# Tuning a nanobody against an HxlR-family regulator

The surface this nanobody covers has three parts: a helical patch that mixes charged and nonpolar side chains, neighboring strands, and a proline-containing loop between those strands. It belongs to an HxlR-family transcriptional regulator from Thermoactinomycetaceae.

Target sequence: MNRCICPKFEAAIEVLAKKWTGLIIRVLMEKTCRFRDIREQIPQMSERMLAERLKELESNGILVRNVYPETPVRVEYELTDKGRSIEPILDEIQHWAERHL

Starting nanobody: QVQLQESGGGLVQPGGSLRLSCAASGDNFRRYLMGWYRQAPGHQRELVAVKITPDGSFYTESVKGRFTISRDNARKMVYLQMNSLKPEDTAVYYCNAVDEKKQGYPSSDYLYWGQGTQVTVSS

This is the structural model for those sequences.
Amino acid sequence: MNRCICPKFEAAIEVLAKKWTGLIIRVLMEKTCRFRDIREQIPQMSERMLAERLKELESNGILVRNVYPETPVRVEYELTDKGRSIEPILDEIQHWAERHL
Amino acid sequence: QVQLQESGGGLVQPGGSLRLSCAASGDNFRRYLMGWYRQAPGHQRELVAVKITPDGSFYTESVKGRFTISRDNARKMVYLQMNSLKPEDTAVYYCNAVDEKKQGYPSSDYLYWGQGTQVTVSS
Repeated sequence: MNRCICPKFEAAIEVLAKKWTGLIIRVLMEKTCRFRDIREQIPQMSERMLAERLKELESNGILVRNVYPETPVRVEYELTDKGRSIEPILDEIQHWAERHL
Repeated sequence: QVQLQESGGGLVQPGGSLRLSCAASGDNFRRYLMGWYRQAPGHQRELVAVKITPDGSFYTESVKGRFTISRDNARKMVYLQMNSLKPEDTAVYYCNAVDEKKQGYPSSDYLYWGQGTQVTVSS
């Protein structure tokens, strides 16, 4: 059977299937976080890896990095509407995992 | 870790200009959010400007359009160009570095200040 891969599906997998991405999005679904808050929920993930994933997710419009003009400045991360729309996908992954893992 | 040293302060007449410099020493200069704060007698230290991204900066409202923050990562320098100075700009100006990845830990792990440089605008 010959089956074509849709370019949009391929693009989605290139973003969503990277290691740690699903876990980071899951953490941010619960609340807006500082960098440290995310690291504490996923302690096996290195600081460098988290920094890379946050940049990628921001560039893809899945989250935003908010910088607040306080003393000292405060930085937080939160999901965009686009990012929150990934929740049903993660829910199905969770459902599959409960059945097969 | 980063150590910060400001320079370029002084006495200037209203309408004048000054350029403040901040020399950073230490590794990983690119890692920090760099900014300028000021403290006038009897006031709390307040944010003046912070370099957010290579193309974006924040300025407190009272200095917007008059002050420009810039950074040179190769030279490990941060600058504050201050134009159209007013007596209300009189303060000690501090260079600041923040490691956002460490916010939420004790401040000694992520927050660094210079010793300050005095800017006085005569009235």

Every structure and outcome here comes from computation, not from an experiment. Numbering runs sequentially along each chain, without an antibody scheme. Each candidate adds two binder mutations to the running best and is compared with it.

## CDR3 and its neighbors at the helices and strands

Once p.Lys101Phe and p.Tyr105Lys are made in CDR3, the predicted interaction with the target is strengthened. Lys101 lies against the target's Phe35 and Glu47; phenylalanine keeps both and also reaches Ala51, while binder Glu100 gains packing with target Tyr77. Lys105 rests on target Arg36 as the tyrosine does, but brings a like charge close. A ring filling a partly nonpolar patch is the likelier benefit, though neither mutation is tested alone. Both carry forward.

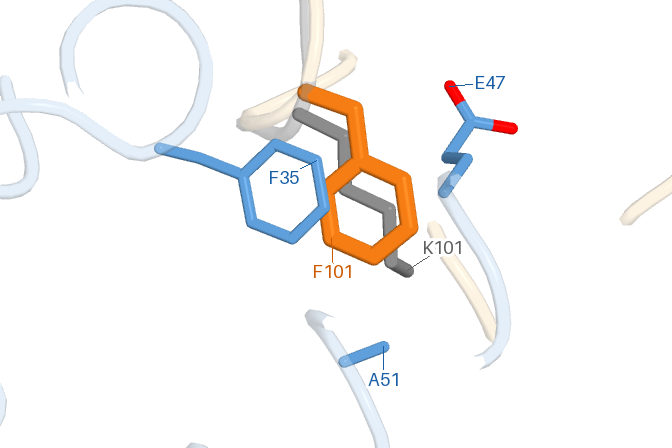
Close-up of p.Lys101Phe with target Phe35, Glu47 and Ala51, showing the old side chain in gray, the new in orange and target residues in blue. Dashes in these pictures mark polar contacts in a single prediction; the text counts only contacts that most of the models share.

In models of the complex, the p.Phe58Asn and p.Lys102Glu candidate binds about as favorably as the running best. In CDR2, Phe58 covers target Pro69, whereas asparagine only grazes Val67. In CDR3, Lys102 brushes target Arg36, and glutamate ends up near the similarly charged Glu47. These contacts don't explain why nothing is lost overall. The running best stays.

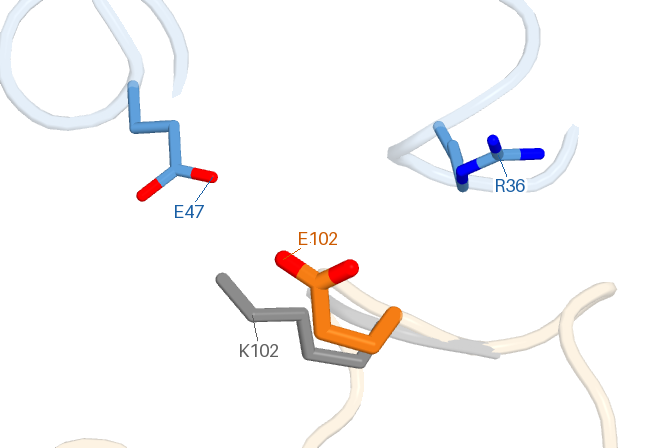
Close-up of p.Lys102Glu with target Arg36 and Glu47.

With p.Glu100Leu and p.Lys102Asn, predicted binding goes down sharply, and the binder cannot be placed reliably. Glu100 forms a salt bridge with target Arg65, hydrogen-bonds to Tyr77 and packs against Val75 and Tyr77. Leucine can supply neither polar interaction, which probably matters more than replacing the peripheral Lys102.

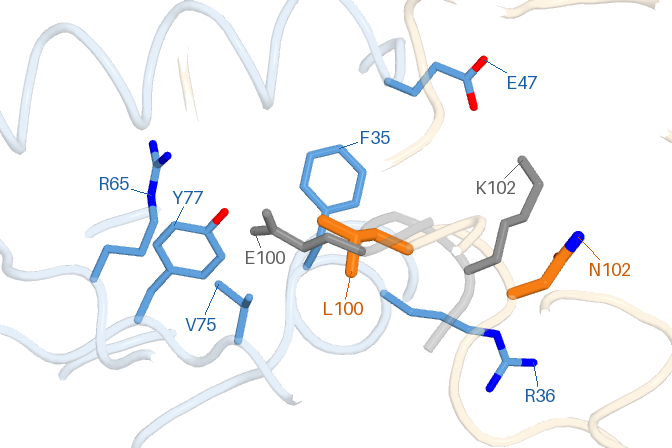
Close-up of p.Glu100Leu and p.Lys102Asn with target Arg36, Arg65, Val75 and Tyr77.

The complex carrying p.Gln103Leu and p.Leu111Trp is predicted to hold far less tightly than the running best, and its geometry is uncertain. Gln103 lies along target Arg74 and hydrogen-bonds to the Val75 backbone, while Leu111 sits on target Pro72. Leucine has no amide to offer a backbone, and tryptophan may crowd the loop; either could be responsible.

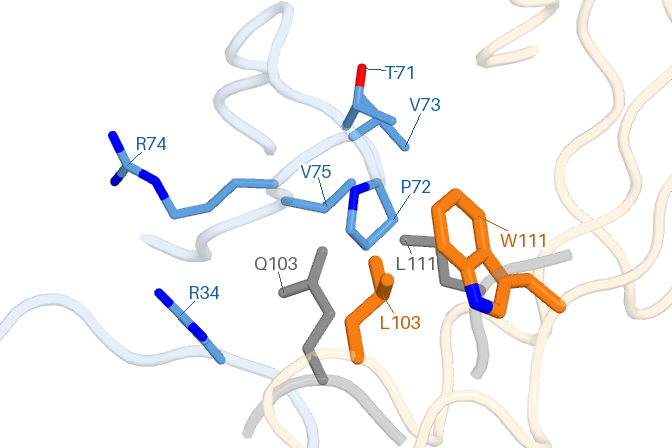
Close-up of p.Gln103Leu and p.Leu111Trp with target Pro72, Arg74 and Val75.

The p.Arg31Leu and p.Lys105Arg candidate is classed as strongly affinity-reducing in the prediction, with no dependable binding mode. Leucine cannot reproduce the salt bridge from CDR1's Arg31 to target Glu47. Arginine at 105 also keeps a positive charge, in a bulkier group, at a position beside target Arg36. The missing bridge is a plausible cause.

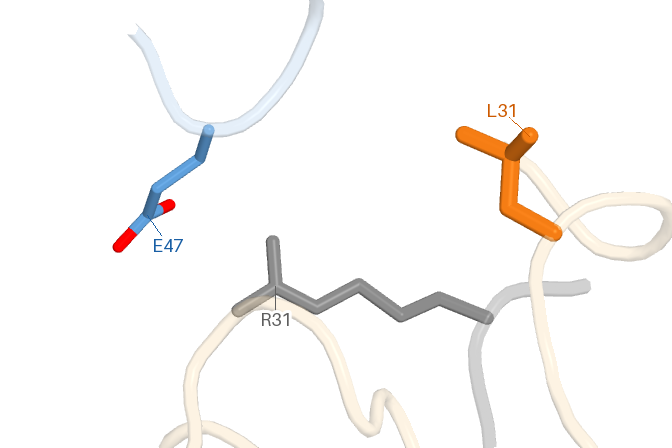
Close-up of p.Arg31Leu with target Glu47.

Against the target, the p.Gly104Ser and p.Tyr110Phe form is predicted to perform worse than the running best. Before and after, position 104 only skims target Arg34 and Arg36, and position 110 skims Pro72. Binder Trp113 even gains packing on target Thr71. The contacts don't account for the decline, though CDR3 may benefit from glycine's backbone freedom.

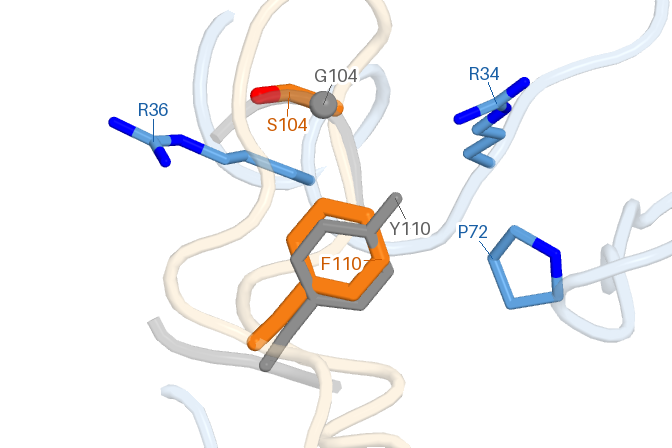
Close-up of p.Gly104Ser and p.Tyr110Phe with target Arg34, Arg36 and Pro72.

Once p.Phe101Leu and p.Lys102Ser are made, the modelled interaction is severely undermined, leaving no trustworthy pose. Phe101 spans the target's Phe35, Glu47 and Ala51, while Lys102 hardly reaches Arg36. Leucine is hydrophobic too, so the patch may need the breadth of a flat ring.

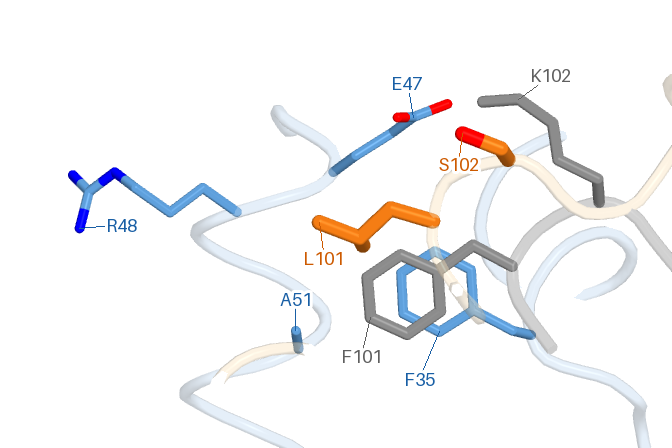
Close-up of p.Phe101Leu and p.Lys102Ser with target Phe35, Glu47 and Ala51.

## Around target Val73, Val75 and Phe35

In models, the p.Leu33Arg and p.Glu100Leu candidate binds much less favorably than the running best and finds no convincing orientation. CDR1's Leu33 nestles against target Val73, a poor partner for a charged arginine. Position 100 again loses the carboxylate that engages target Arg65 and Tyr77, so Arg33's share of the damage is unknown.

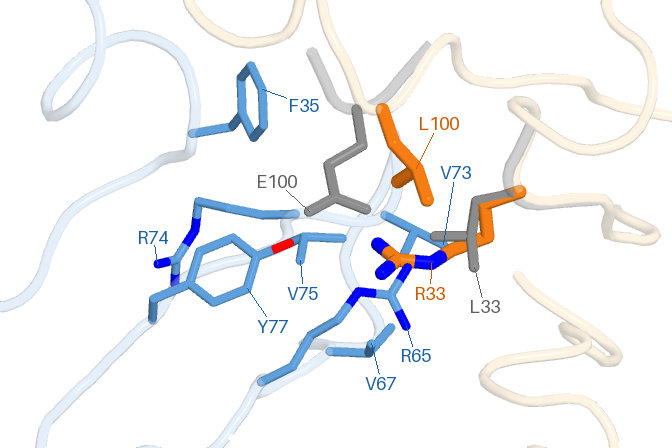
Close-up of p.Glu100Leu and p.Leu33Arg, laid onto the earlier design's pose, with target Arg65, Val73 and Tyr77.

With p.Val50Pro and p.Phe101Leu, expected binding drops steeply, and the arrangement of the complex is unclear. Val50 in CDR2 also contacts target Val73, and proline could distort the backbone supporting it. Both Leu101 candidates fare badly with different partners, which casts suspicion on removing the ring from beside target Phe35.

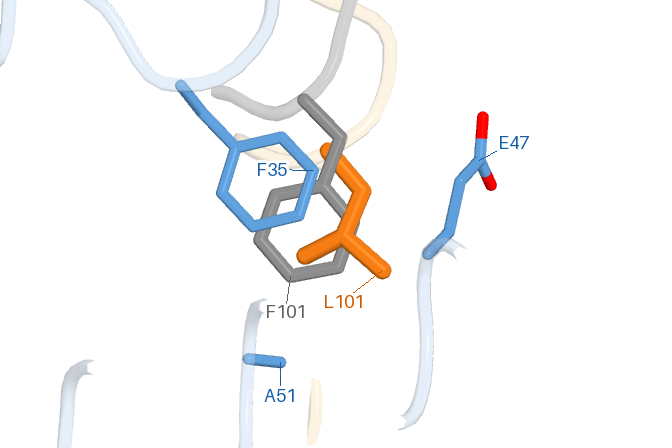
Close-up of p.Phe101Leu with target Phe35, Glu47 and Ala51.

The complex with p.Glu100Pro and p.Tyr110Ala is predicted to be far looser than the running best, with no well-defined pose. Proline cannot make glutamate's bonds to target Arg65 and Tyr77, and it restricts the CDR3 backbone. Tyr110 has only a glancing contact with target Pro72, making position 100 the stronger suspect.

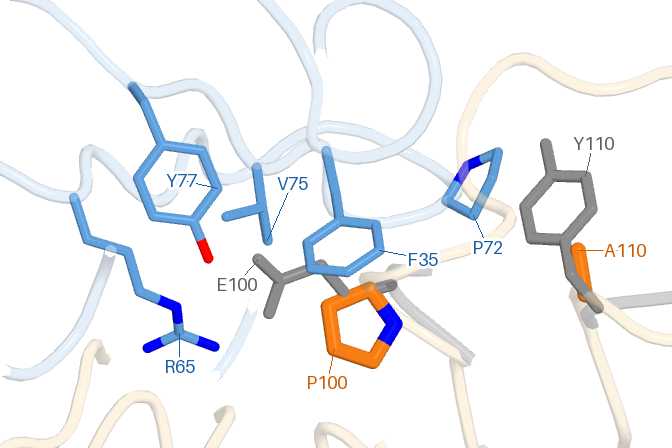
Close-up of p.Glu100Pro and p.Tyr110Ala, laid onto the earlier design's pose, with target Arg65, Pro72 and Tyr77.

For p.Glu100Met and p.Gln103Tyr, the computed verdict is strongly affinity-reducing, and no credible complex emerges. Methionine has glutamate's reach but no charge for target Arg65. Tyrosine replaces the glutamine bonded to the target's Val75 backbone with a bulky ring. Two polar links to the strands are probably disturbed together.

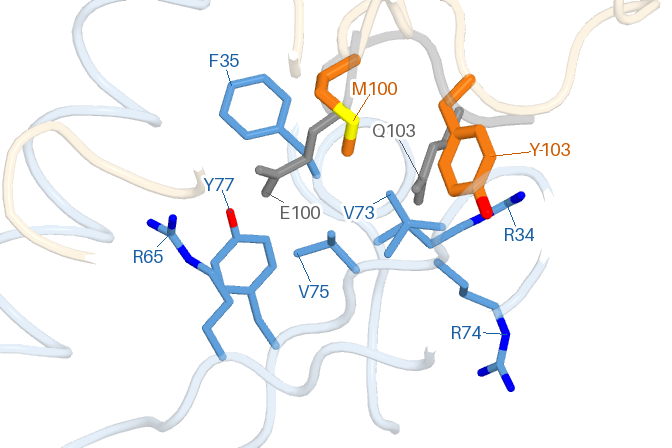
Close-up of p.Gln103Tyr and p.Glu100Met with target Arg65, Arg74, Val75 and Tyr77.

The p.Leu33Phe and p.Glu100Tyr form is expected to perform far worse than the running best, and its placement is doubtful. Phenylalanine keeps a nonpolar side chain for target Val73 but may be too large. Tyrosine can hydrogen-bond, yet cannot form a salt bridge with target Arg65, a shortcoming shared by every replacement for Glu100 so far.

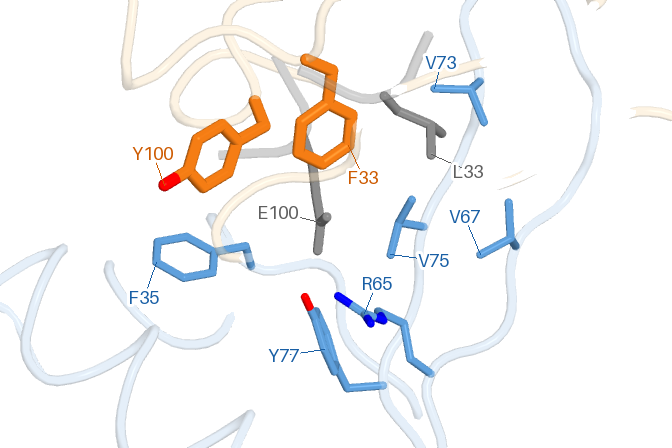
Close-up of p.Glu100Tyr and p.Leu33Phe with target Arg65, Val73 and Tyr77.

Once p.Phe101Arg and p.Pro106Asp are made, the predicted interaction is weakened. Arginine keeps the packing against target Phe35 and Glu47 and adds a salt bridge to Glu47, but no longer reaches Ala51. Position 106 makes no consistent target contact in either form. An exposed ion pair may not repay the lost nonpolar fit, or removing proline may loosen CDR3.

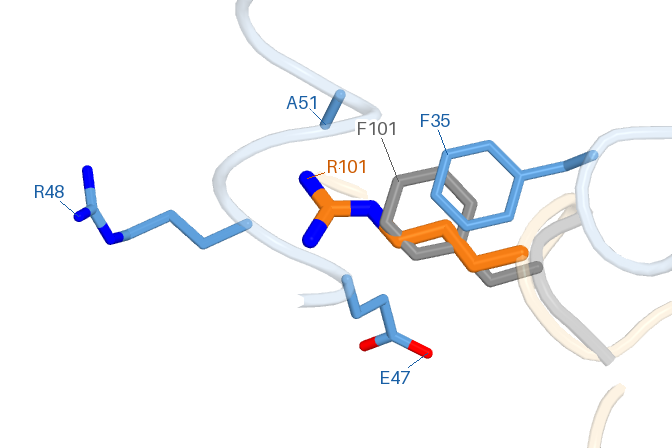
Close-up of p.Phe101Arg with target Phe35, Glu47 and Ala51.

In models, the p.Leu33Asn and p.Gln103Pro candidate binds much less favorably than the running best, and the binder shifts. Asn33 leaves target Val73 and merely brushes Val75. Pro103 gives up target Arg74 and the Val75 backbone bond, landing on Glu40. Binder Ile52, Pro54 and Asp55 pick up target Val75, Ala51 and Lys55, respectively. These apparently cannot compensate, especially as binder Glu100 loses its bonds to target Arg65 and Tyr77.

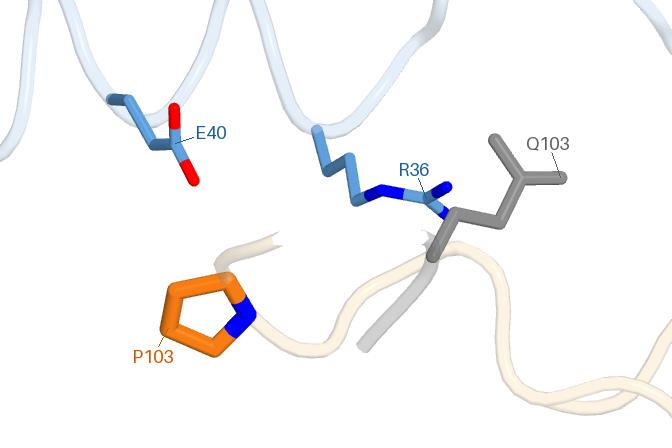
Close-up of p.Gln103Pro, with the old binder laid onto the new pose, showing target Arg36 and Glu40.

## The target's Pro72 loop and helical face

With p.Ser107Glu and p.Leu111Ala, predicted binding goes up. Ser107 has no lasting target contact, but glutamate reaches Pro72, and the smaller Ala111 still touches that proline. Packing also appears between binder Val98 and target Val73, binder Tyr110 and target Pro72, and binder Trp113 and target Thr71. Trimming position 111 may let the loop settle closer, although the two effects cannot be separated. This becomes the running best.

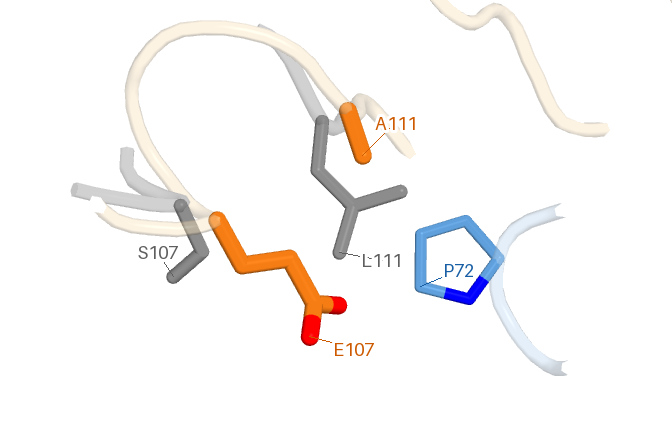
Close-up of p.Leu111Ala and p.Ser107Glu with target Pro72.

The complex with p.Phe101Trp and p.Gln103Glu is predicted to hold far less tightly than the running best. Tryptophan keeps target Phe35 and Glu47 but trades Ala51 for Arg48. Glu103 loses glutamine's packing on target Arg34 and Arg74 and its Val75 backbone bond, perhaps because a carboxylate cannot donate a hydrogen bond. Despite some new packing elsewhere, binder Arg31, Leu33 and Tyr37 lose their links to target Glu47, Val73 and Glu70, respectively.

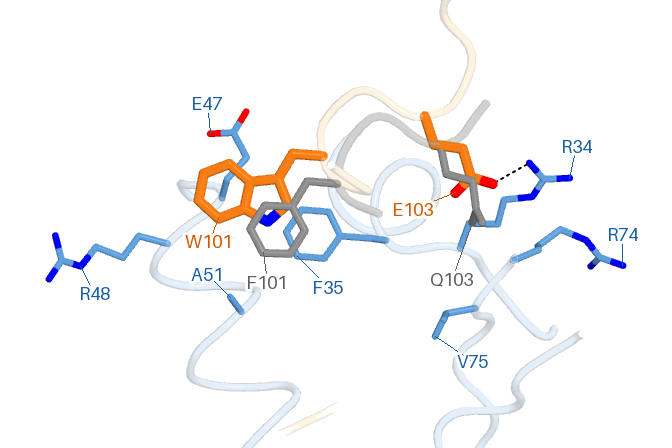
Close-up of p.Phe101Trp and p.Gln103Glu with target Phe35, Arg48, Ala51, Arg74 and Val75.

The p.Glu100Lys and p.Phe101Trp candidate is classed as strongly affinity-reducing in the models. Lysine abandons the target's Arg65, Val75 and Tyr77 and only grazes Phe35 and Arg36, as might follow from reversing the charge opposite an arginine. Tryptophan again misses target Ala51. Binder Leu33 and Val98 come off target Val73, and new packing on Pro72 and Val67 does not appear to offset this.

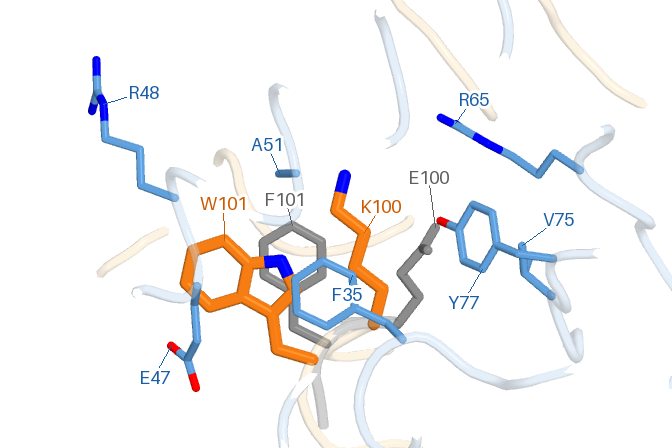
Close-up of p.Phe101Trp and p.Glu100Lys with target Phe35, Ala51, Arg65 and Tyr77.

## The charged rim around target Arg36

On the current background, the p.Phe58Asn and p.Lys102Glu form is predicted to perform better than the running best. Asn58 again gives up target Pro69, and Glu102 is still near target Glu47, but now it also forms a salt bridge with Arg36. Binder Arg45 and Val98 gain packing on target Thr71 and Pro72, and binder Gln103 bonds to the target's Val73 backbone.

The same pair is neutral before p.Ser107Glu and p.Leu111Ala are present, so those mutations may position CDR3 to make the bridge. Both new mutations carry forward.

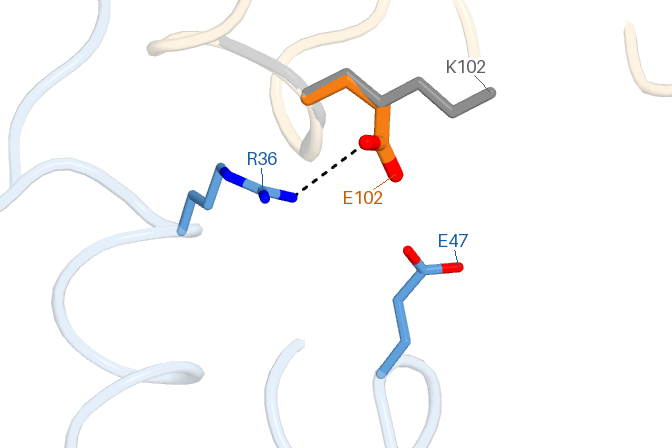
Close-up of p.Lys102Glu with target Arg36 and Glu47.

Once p.Lys105Pro and p.Glu107Asp are made, the modelled interaction is undermined. Proline removes the like charge beside target Arg36, along with the packing there, and meets target Asp37 instead. Asp107 leaves target Pro72 for a salt bridge with Arg34, and binder Gln103 gains contacts with target Arg34 and the Arg36 backbone. However, binder Glu100 loses packing on target Tyr77, and binder Trp113 on target Pro72. The rearrangement seems to cost more than it gains.

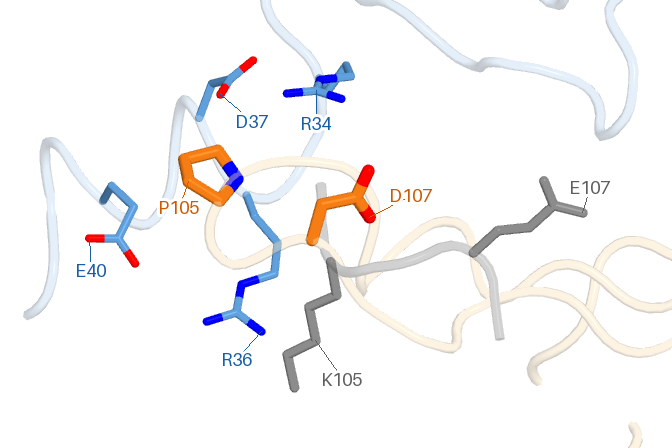
Close-up of p.Lys105Pro and p.Glu107Asp, with the old binder laid onto the new pose, showing target Arg34, Arg36 and Asp37.

## The whole interface

The overall best carries p.Phe58Asn, p.Lys101Phe, p.Lys102Glu, p.Tyr105Lys, p.Ser107Glu and p.Leu111Ala. It is predicted to bind far better than the start, with a confidently modelled interface.

Final nanobody: QVQLQESGGGLVQPGGSLRLSCAASGDNFRRYLMGWYRQAPGHQRELVAVKITPDGSNYTESVKGRFTISRDNARKMVYLQMNSLKPEDTAVYYCNAVDEFEQGKPESDYAYWGQGTQVTVSS

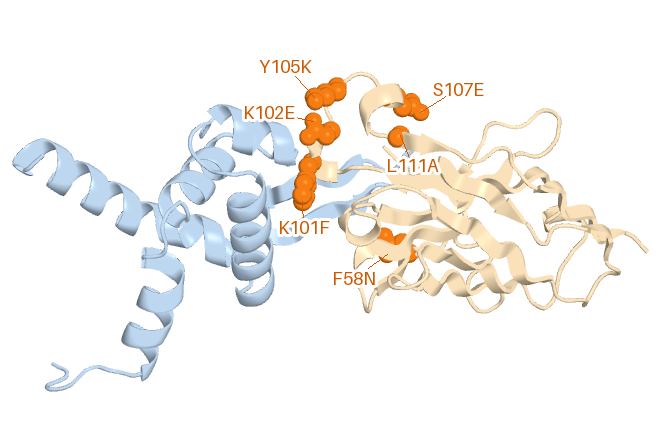
The whole final complex, with the target pale blue, the binder pale orange and side chains that differ from the start as orange spheres.

Because mutations come in pairs, preferences at single positions are inferences. At the target's strands, the predictions favor binder Glu100 for its bonds to Arg65 and Tyr77, and the amide of binder Gln103 for the Val73 and Val75 backbone. Every candidate replacing either fares much worse.

At the helices, they favor Phe101 across target Phe35, Glu47 and Ala51, over leucine, arginine or tryptophan. They also favor complementary charges, with binder Arg31 facing target Glu47 and, given suitable surroundings, binder Glu102 facing target Arg36.

At the loop, they favor close packing: aliphatic Leu33 and Val50 on target Val73, small Ala111 and longer Glu107 on target Pro72, and framework Tyr37, Arg45 and Trp113 around target Thr71. They argue against removing the charge at 100, disturbing the residues that cover target Val73, or accepting a new salt bridge at the expense of established packing.